# Antibody variants against a Rhodococcus HutD family protein

The target was a HutD family protein from Rhodococcus. Its site was a surface of strands and loops, with hydrophobic side chains lying beside charged ones.

Target sequence: MPTPIEIVHHEDRTRVPWKNGAGFTEEIAVDDAWRISVADLGADPTLFSAFAGRARVFTVIGDFGVTFEIDGQPTSIAPLEPFPFDGALTPTCVPDGPTKAFNIMVDDASRAATVQRVDLTEQSVTTDPDAVTAVYVHLGRAGDAGPGDCLLVRHESIEIAGTATVLVAVIREIRHRMPEATAEQAPASH

Starting antibody Fv: VH: QVQLVQSGAEVKKPGASVKVSCKGSGYTFTAYIMHWVRQAPGQRLEWIGEIRPKDGEPYYNQKFKGRVTLTVDISASTAYMELSSLRSEDTAVYYCARSPNVAGGYAGFAVWGQGTLVTVSS VL: DVVMTQSPLSLPVTPGEPASISCRSSQSAKFNGVPNGLNWYLQKPGQSPQLLIYGVSKRASGVPDRFSGSGSGTDFTLKISRVEAEDVGVYYCMQTNETSDTFGQGTKVEIK

Here is the predicted structure of the unmutated complex.
């Protein structure tokens, strides 16, 4: 019987270089509909690849923020500020220095995702049994998870506590996939 | 520059329909959800529904279900809201607004159209 | 159905003074690992709404740092540390959940 909490320790992840040589990715967890990873970014500007049909949340977890250029508009992204964007976009990422990012990518036909910074010394996290929740430890500890480790909870309601600054990623069904009174199995009612 | 530009004011009789357009420019139209929100005189903002341009699938506030139809024309970067069986209480300013696909309303509606006044009177 | 209740509904202010607006949701976030979809908007006279705050406390791009959001559970607050003449208008909170986006009644902020 698996425990309700899986810990993916940072030292157990495999680093994979990018094809362009500009950085590395470590996969935390993957499913047909979603992927959770950490990317090591260099200091050089990089054009992100398009992932049509995917939606993304990008969060800087290193010491240096970045600037995204999307549709001619620059946006500064500070450490621990989650940035959601559609995977079909190809932002140019301009780091302020060498840094890292915590990445959530979901199938946008079926999933939505959010990331939230939480200070566990101020409040615990109670996970949603209708979601997949990933808790990335940035500073401090949550149980056996230390900095760089990620707790993963799949469709269980549990309390996560500790003395840590964490990123809480929640992957859930998208709104338009929810049942409706006028869904295709029932006649319209006016 | 990112803009949402809506069609002009409408005057309608009870029982008629109205179709309001919202043209997006300066951004990738299919990367954002389009929302519709109305404001009757002296009243709060009221969310009508949303549509994802990339798949054309609408989602409606139950209050309006059966009377509202949301559509998009991707080639024209334009969203439409049609409200049927109009009543005097449908007199309002109708707004379009966008949010990122991945977060929807959780990321807020950062860009709004200028609003379209729809007046329903006999 | 979510009901959003704002307080006060009318807030006369003097420029340079602080202001505080509260927003209460009829639904608590049952699972606090689900982000609060609590946003704040300002509608200036004759204008469309503009986003000030999303995710309870995150300022939207271009919003001055005199605006701050806080709160949890069902109780949320927008603060303006020093009101300026350009801050007049109606302030709305909005809560997003899995099925709806629901606005509060609005708080009219005006110079007294």
């Amino acid at each position: 019987m698996p425990t309700p909490i899986e810990i993916v320790h940072h030292e157990d992840r495999t680093r994979v270089p990018w094809k362009n040589g500009a950085g590395f990715t470590e996969e935390i967890a993957v499913d047909d509909a979603w992927r959770i990873s950490v990317a090591d970014l260099g200091a050089d500007p990089t054009l992100f690849s398009a992932f049509a049909g995917r939606a993304r949340v990008f969060t800087v977890i290193g010491d240096f923020g970045v600037t995204f250029e999307i549709d001619g508009q620059p946006t500064s992204i500070a450490p621990l500020e989650p940035f959601p964007f559609d995977g079909a976009l190809t932002p140019t990422c301009v780091p302020d220095g060498p840094t890292k990012a915590f990445n959530i990518m979901v199938d946008d036909a079926s999933r939505a995702a959010t990331v939230q910074r939480v200070d566990l010394t101020e409040q615990s996290v109670t996970t949603d049994p209708d979601a997949v929740t990933a808790v990335y430890v940035h500073l401090g500890r949550a149980g056996d998870a230390g900095p760089g480790d990620c707790l993963l909870v799949r469709h269980e309601s549990i309390e996560i506590a500790g003395t840590a600054t964490v990123l809480v990623a929640v992957i859930r069904e998208i709104r338009h996939r929810m049942p409706e009174a006028t869904a295709e199995q029932a006649p319209a009612s006016h | 520059q990112v803009q949402l530009v809506q069609s002009g004011a409408e005057v309608k009789k009870p029982g008629a329909s109205v179709k309001v357009s919202c043209k997006g420019s300066g951004y990738t139209f299919t990367a954002y959800i389009m929302h519709w929100v109305r404001q009757a005189p002296g009243q709060r903002l009221e969310w009508i529904g949303e549509i994802r341009p990339k798949d054309g699938e609408p989602y409606y506030n139950q209050k309006f279900k059966g009377r509202v139809t949301l559509t998009v024309d991707i080639s024209a970067s334009t969203a439409y809201m049609e409200l049927s069986s109009l009543r005097s209480e449908d007199t309002a300013v109708y707004y379009c607004a966008r949010s990122p696909n991945v977060a929807g309303g959780y990321a807020g509606f950062a860009v709004w159209g200028q609003g379209t006044l729809v007046t329903v009177s006999s | 159905d979510v009901v959003m209740t704002q307080s006060p509904l009318s807030l006369p202010v003097t420029p340079g003074e602080p202001a505080s607006i509260s927003c209460r949701s009829s639904q608590s976030a049952k699972f606090n690992g689900v982000p609060n979809g609590l946003n704040w908007y300002l509608q200036k006279p004759g204008q469309s709404p503009q986003l000030l705050i999303y995710g309870v406390s995150k300022r939207a791009s271009g919003v001055p740092d005199r605006f701050s959001g806080s709160g949890s559970g069902t109780d949320f607050t927008l603060k303006i540390s020093r009101v300026e003449a350009e801050d007049v208008g109606v302030y709305y909170c909005m809560q997003t959940n899995e099925t709806s986006d629901t606005f509060g009644q609005g708080t009219k902020v005006e110079i007294k």

All structures and outcomes here were computational predictions, untested by experiment. HC and LC mark the binder's heavy and light chains, each numbered sequentially; other residues are the target's.

## 1. HC A103P

The HC A103P variant was predicted to bind far tighter than the start and became the current lead. In CDR-H3, alanine had only grazed target Pro84 and Ala113. Proline nestled against Asp108, Ala112 and Ile174 and formed a main-chain hydrogen bond with Ala113. Its ring probably both filled space and held the loop in a suitable shape.

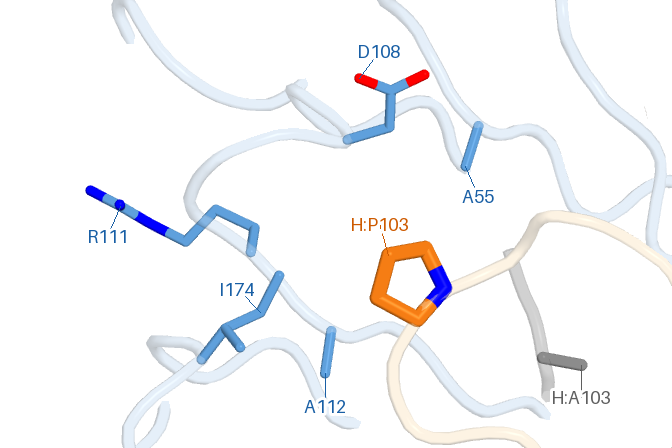
HC A103P, with the old side chain gray, the new orange, and target residues including Asp108, Ala112 and Ile174 blue. Each close-up shows one of several predicted models, with close polar atoms joined by dashes; the text follows the consensus of the predictions, so the two can differ.

## 2. HC G56A + HC P58R + LC V56N

With HC G56A + HC P58R + LC V56N, modelled binding came out far weaker than for the current lead. Neither CDR-H2 position had steady target contact before or after, and the CDR-L2 replacement removed only a glancing touch on Gln116. Yet the pose shifted, and HC Pro103 lost its bond to Ala113. Altered loop shape may have been responsible, but no single replacement could be blamed.

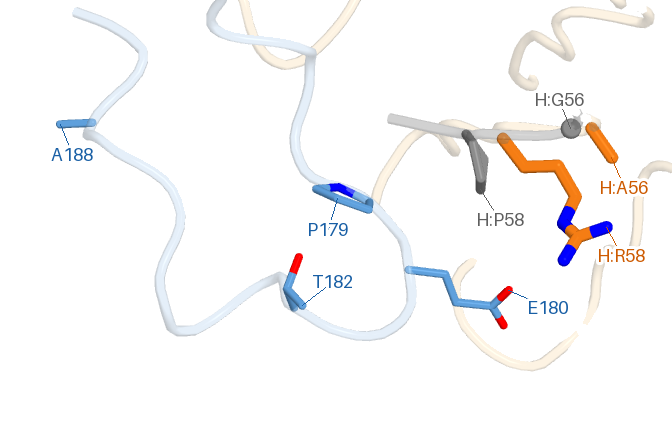
HC G56A + HC P58R with target Pro179, Glu180 and Thr182.

## 3. HC A31H + HC P103I

Predicted binding worsened sharply with HC A31H + HC P103I. HC Ala31, in CDR-H1, had rested against target Asp86 and Leu89, and HC Pro103 against Ala112 and its neighbours. The variant could not be placed reliably, so crowding by the larger side chains remained conjecture.

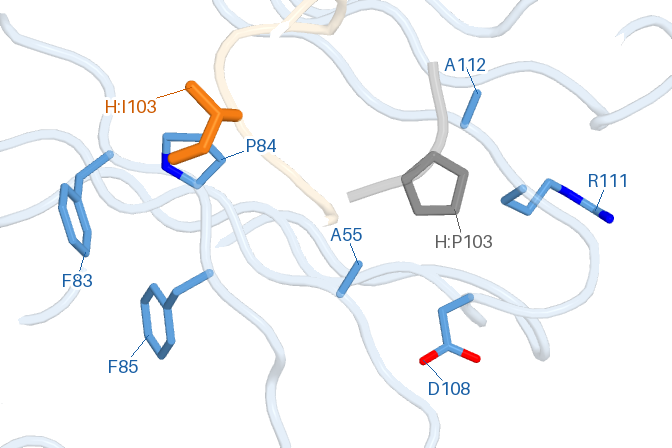
HC P103I overlaid on the earlier pose, with target Pro84, Asp108 and Ala112.

## 4. HC R52S + HC P103R + HC Y106N

The HC R52S + HC P103R + HC Y106N variant was computed to bind far more weakly than the current lead. Besides the proline, it gave up HC Arg52, which had hydrogen-bonded to the target's Asp108 backbone, and HC Tyr106, which had covered Thr114 and Val115. No dependable pose emerged, and the three effects could not be separated.

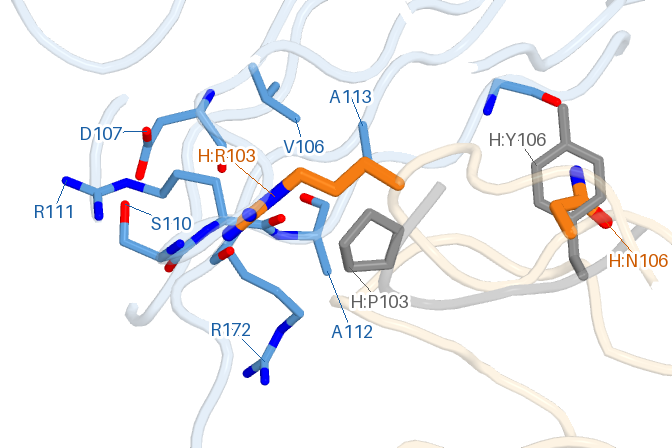
HC P103R + HC Y106N overlaid on the earlier pose, with target Ala112, Ala113 and Val115.

## 5. HC Y106P + LC V34F

With HC Y106P + LC V34F, predicted binding came out about equal to that of the current lead, which was retained. Proline surrendered the tyrosine's hold on target Thr114 and Val115. In a shifted pose, the CDR-L1 phenylalanine traded valine's Gln116 contact for a patch spanning Ala112, Ala113, Thr114, Val170 and Arg172. Gain and loss plausibly cancelled.

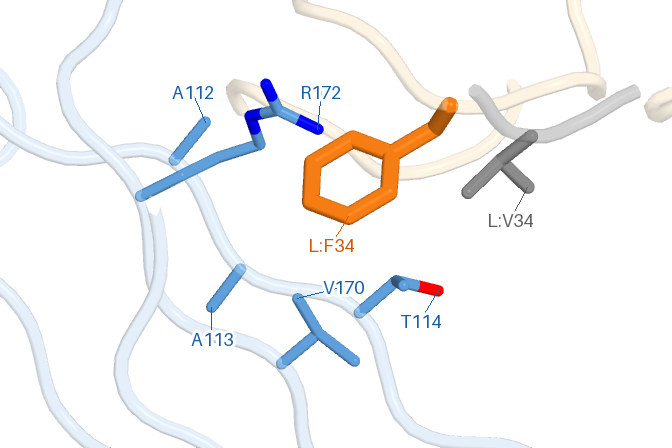
LC V34F with target Ala112, Thr114, Val170 and Arg172.

## 6. HC N101Y + HC Y106F

Computed binding fell steeply with HC N101Y + HC Y106F. In CDR-H3, HC Asn101 had hydrogen-bonded to target Asp86, and HC Tyr106 to the Val115 backbone. Removing the amide and hydroxyl may have cost both bonds, but the new pose was too uncertain to tell.

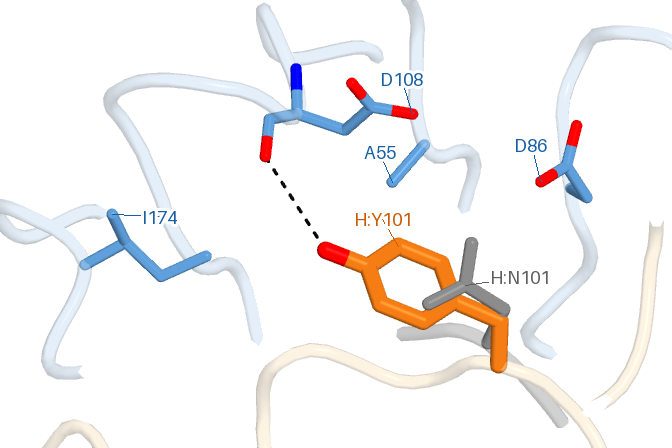
HC N101Y with target Ala55, Asp86 and Asp108.

## 7. HC Y106W

The HC Y106W variant was predicted to bind more weakly than the current lead. Tryptophan kept target Thr114 and reached Val57 and Pro84, but lost the Val115 backbone bond. HC Arg52 and HC Pro103 also lost contacts with Asp108, suggesting that the larger ring unsettled the surrounding fit.

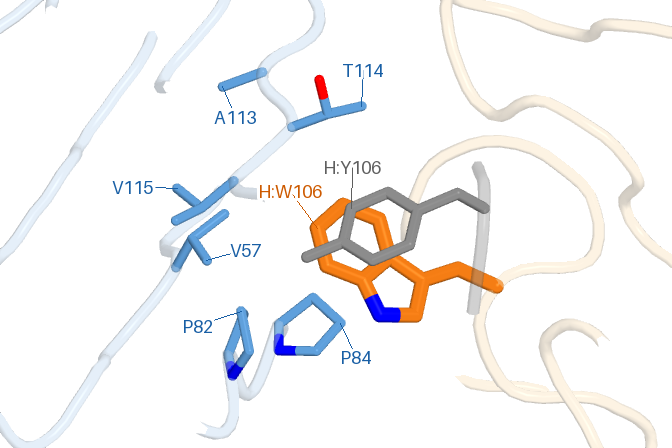
HC Y106W with target Val57, Pro84, Thr114 and Val115.

## 8. HC R52Y + LC F31V

With HC R52Y + LC F31V, modelled binding came out far weaker than for the current lead, with no trustworthy pose. HC Arg52 had bonded to the target's Asp108 backbone, whereas LC Phe31 had no lasting contact. That made the arginine's loss the likelier cause, though this pair could not establish it.

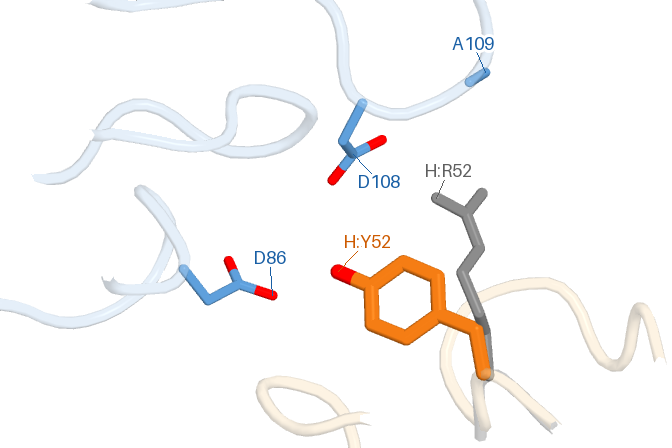
HC R52Y overlaid on the earlier pose, with target Asp86, Asp108 and Ala109.

## 9. HC R52N

Predicted binding worsened with HC R52N. This CDR-H2 position lost its bond to the target's Asp108 backbone, and the bond from HC Asn101 to Asp86 went too. Asparagine was presumably too short, and it lacked a positive charge to complement this acidic patch.

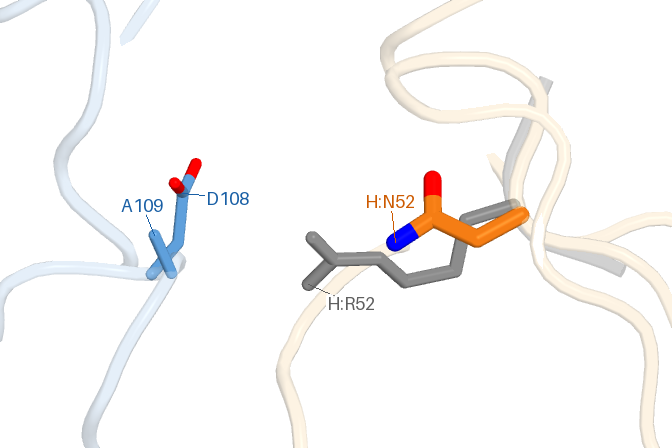
HC R52N with target Asp108 and Ala109.

## 10. HC K54S

The HC K54S variant was computed to bind far more weakly than the current lead. The CDR-H2 lysine had formed salt bridges with target Asp86 and Asp108. A short, neutral serine could supply neither, which probably explained the drop, although the variant's placement was unresolved.

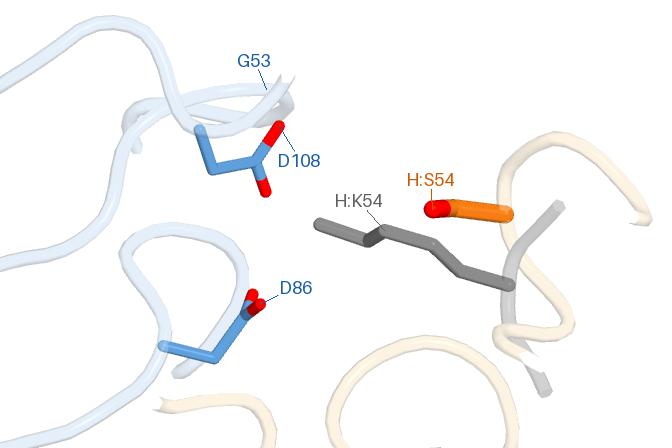
HC K54S with target Gly53, Asp86 and Asp108.

## 11. HC G105Y + HC Y106P + LC V34F

With HC G105Y + HC Y106P + LC V34F, predicted binding came out stronger than for the current lead, and all three were carried forward. The pose shifted. Where glycine had made no stable contact, HC Tyr105 lay against target Val57, Pro84 and Thr114 and took over the Val115 backbone bond. HC Pro106 merely brushed Thr114, while LC Phe34 met Thr114 and Val170.

Only HC G105Y distinguished this variant from trial 5. In that background the tyrosine made the difference, apparently by restoring an aromatic ring to this surface.

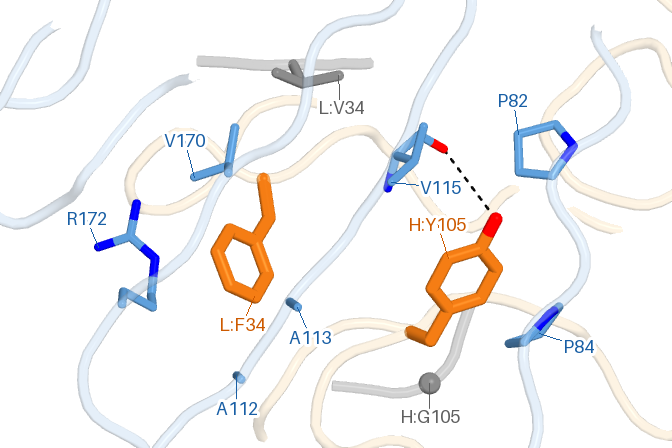
HC G105Y + LC V34F with target Pro84, Val115 and Val170.

## 12. HC R52Y

Modelled binding worsened greatly with HC R52Y alone. The pose moved, and tyrosine touched target Ala188 instead of bonding to the Asp108 backbone. HC Pro103 also lost its Asp108 contact. Bulk seemed no substitute for arginine's flexible, charged hydrogen-bond donor.

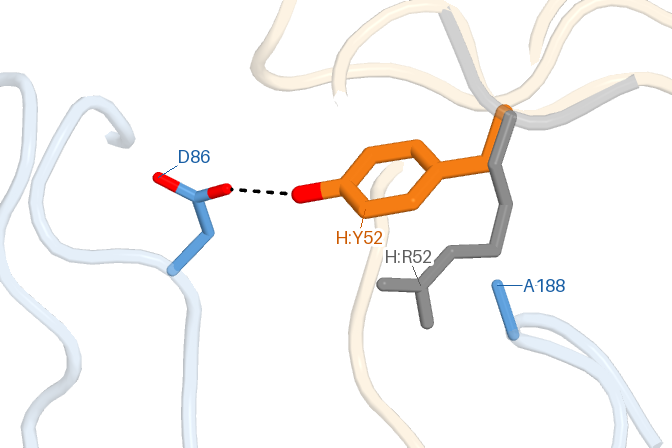
HC R52Y with target Asp86 and Ala188.

## 13. HC I33Y + LC Q27G

The HC I33Y + LC Q27G variant was predicted to bind tighter and became the current lead. Neither position, in CDR-H1 and CDR-L1 respectively, consistently touched the target before or after, so direct contacts did not explain the gain. As the pose shifted, HC Asn101 gained a hydrogen bond to Asp108, and LC Asn32 one to the Arg175 backbone. Either replacement might have acted through loop positioning.

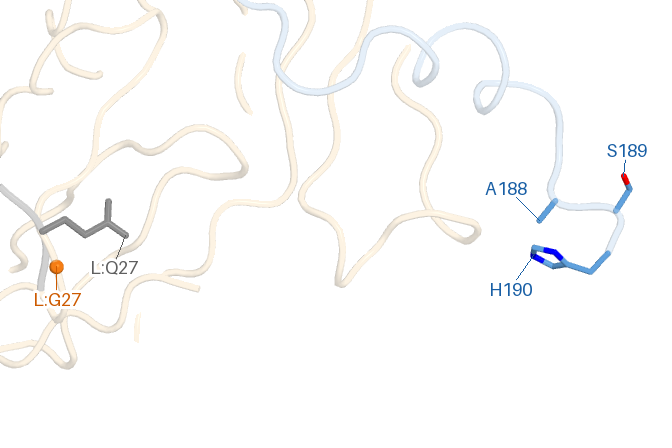
LC Q27G with target Ala188, Ser189 and His190.

## 14. LC F31W + LC E98W

With LC F31W + LC E98W, computed binding came out about level with the current lead, and neither was kept. In a shifted pose, LC Trp31 met target Thr126, Thr127 and Asp128, where phenylalanine had contacted Arg177. In CDR-L3, LC Trp98 replaced glutamate's faint contacts with packing against Ala112, Arg172 and Arg175. However, HC Trp47 and HC Glu50 lost their packing and salt bridge with Arg177, perhaps offsetting the gains.

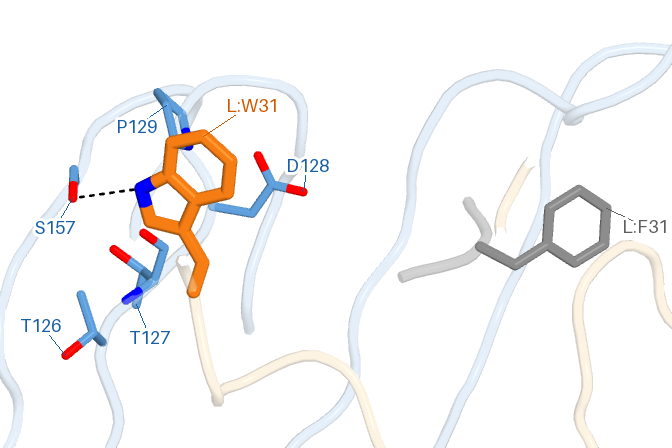
LC F31W with target Thr126, Thr127 and Asp128.

## 15. HC N101Y

Predicted binding worsened sharply with HC N101Y. Asparagine had hydrogen-bonded to both target Asp86 and Asp108. Tyrosine leaned on Asp108 and bonded to its backbone, but left Asp86. HC Arg52 gained a salt bridge to Asp108, while CDR-L1 lost packing against Arg175 and Arg177. The compact amide seemed better suited to spanning the aspartates.

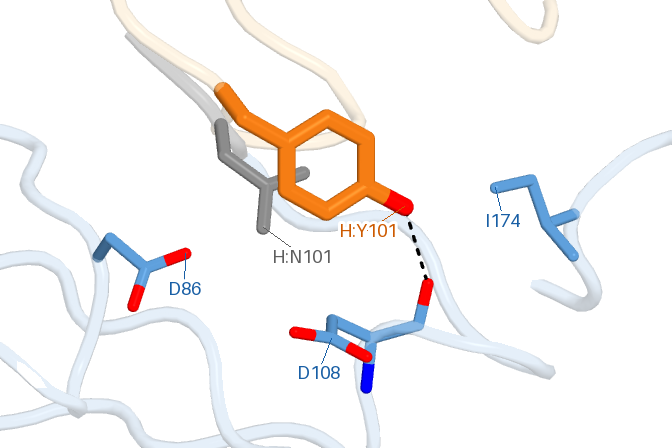
HC N101Y with target Asp86, Asp108 and Ile174.

## What this target wanted from a binder

The best design overall carried HC I33Y + HC A103P + HC G105Y + HC Y106P + LC Q27G + LC V34F and was predicted to bind far more tightly than the start.

Final sequence: VH: QVQLVQSGAEVKKPGASVKVSCKGSGYTFTAYYMHWVRQAPGQRLEWIGEIRPKDGEPYYNQKFKGRVTLTVDISASTAYMELSSLRSEDTAVYYCARSPNVPGYPAGFAVWGQGTLVTVSS VL: DVVMTQSPLSLPVTPGEPASISCRSSGSAKFNGFPNGLNWYLQKPGQSPQLLIYGVSKRASGVPDRFSGSGSGTDFTLKISRVEAEDVGVYYCMQTNETSDTFGQGTKVEIK

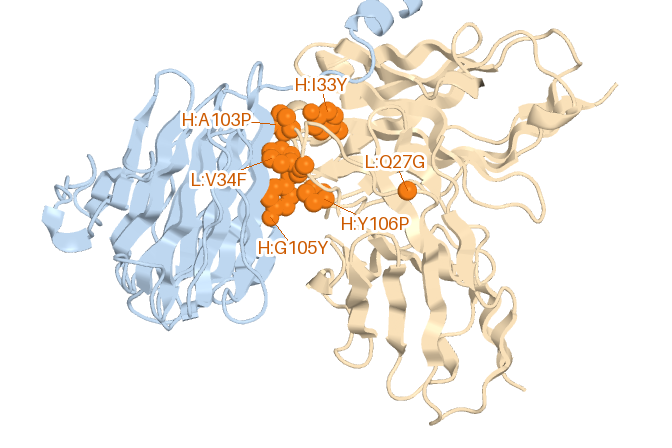
The final complex, with the target pale blue, the binder pale orange and side chains differing from the start as orange spheres.

At target Asp86 and Asp108, the predictions favored long, positive side chains at HC Arg52 and HC Lys54, with a small amide at HC Asn101. On the adjoining strands they favored rings: rigid HC Pro103 beside Ala112 and Ile174, aromatic HC Tyr105 over Val57 and Pro84, and, in that combination, LC Phe34 against Thr114 and Val170. Salt bridges from HC Glu50 and LC Asp101 to Arg177 also featured, though neither position was varied.

The predictions argued against shortening or neutralizing the basic residues, and against tyrosine at HC 52 or HC 101. Tryptophan brought no predicted benefit where tried, as its new contacts came with the loss of existing ones.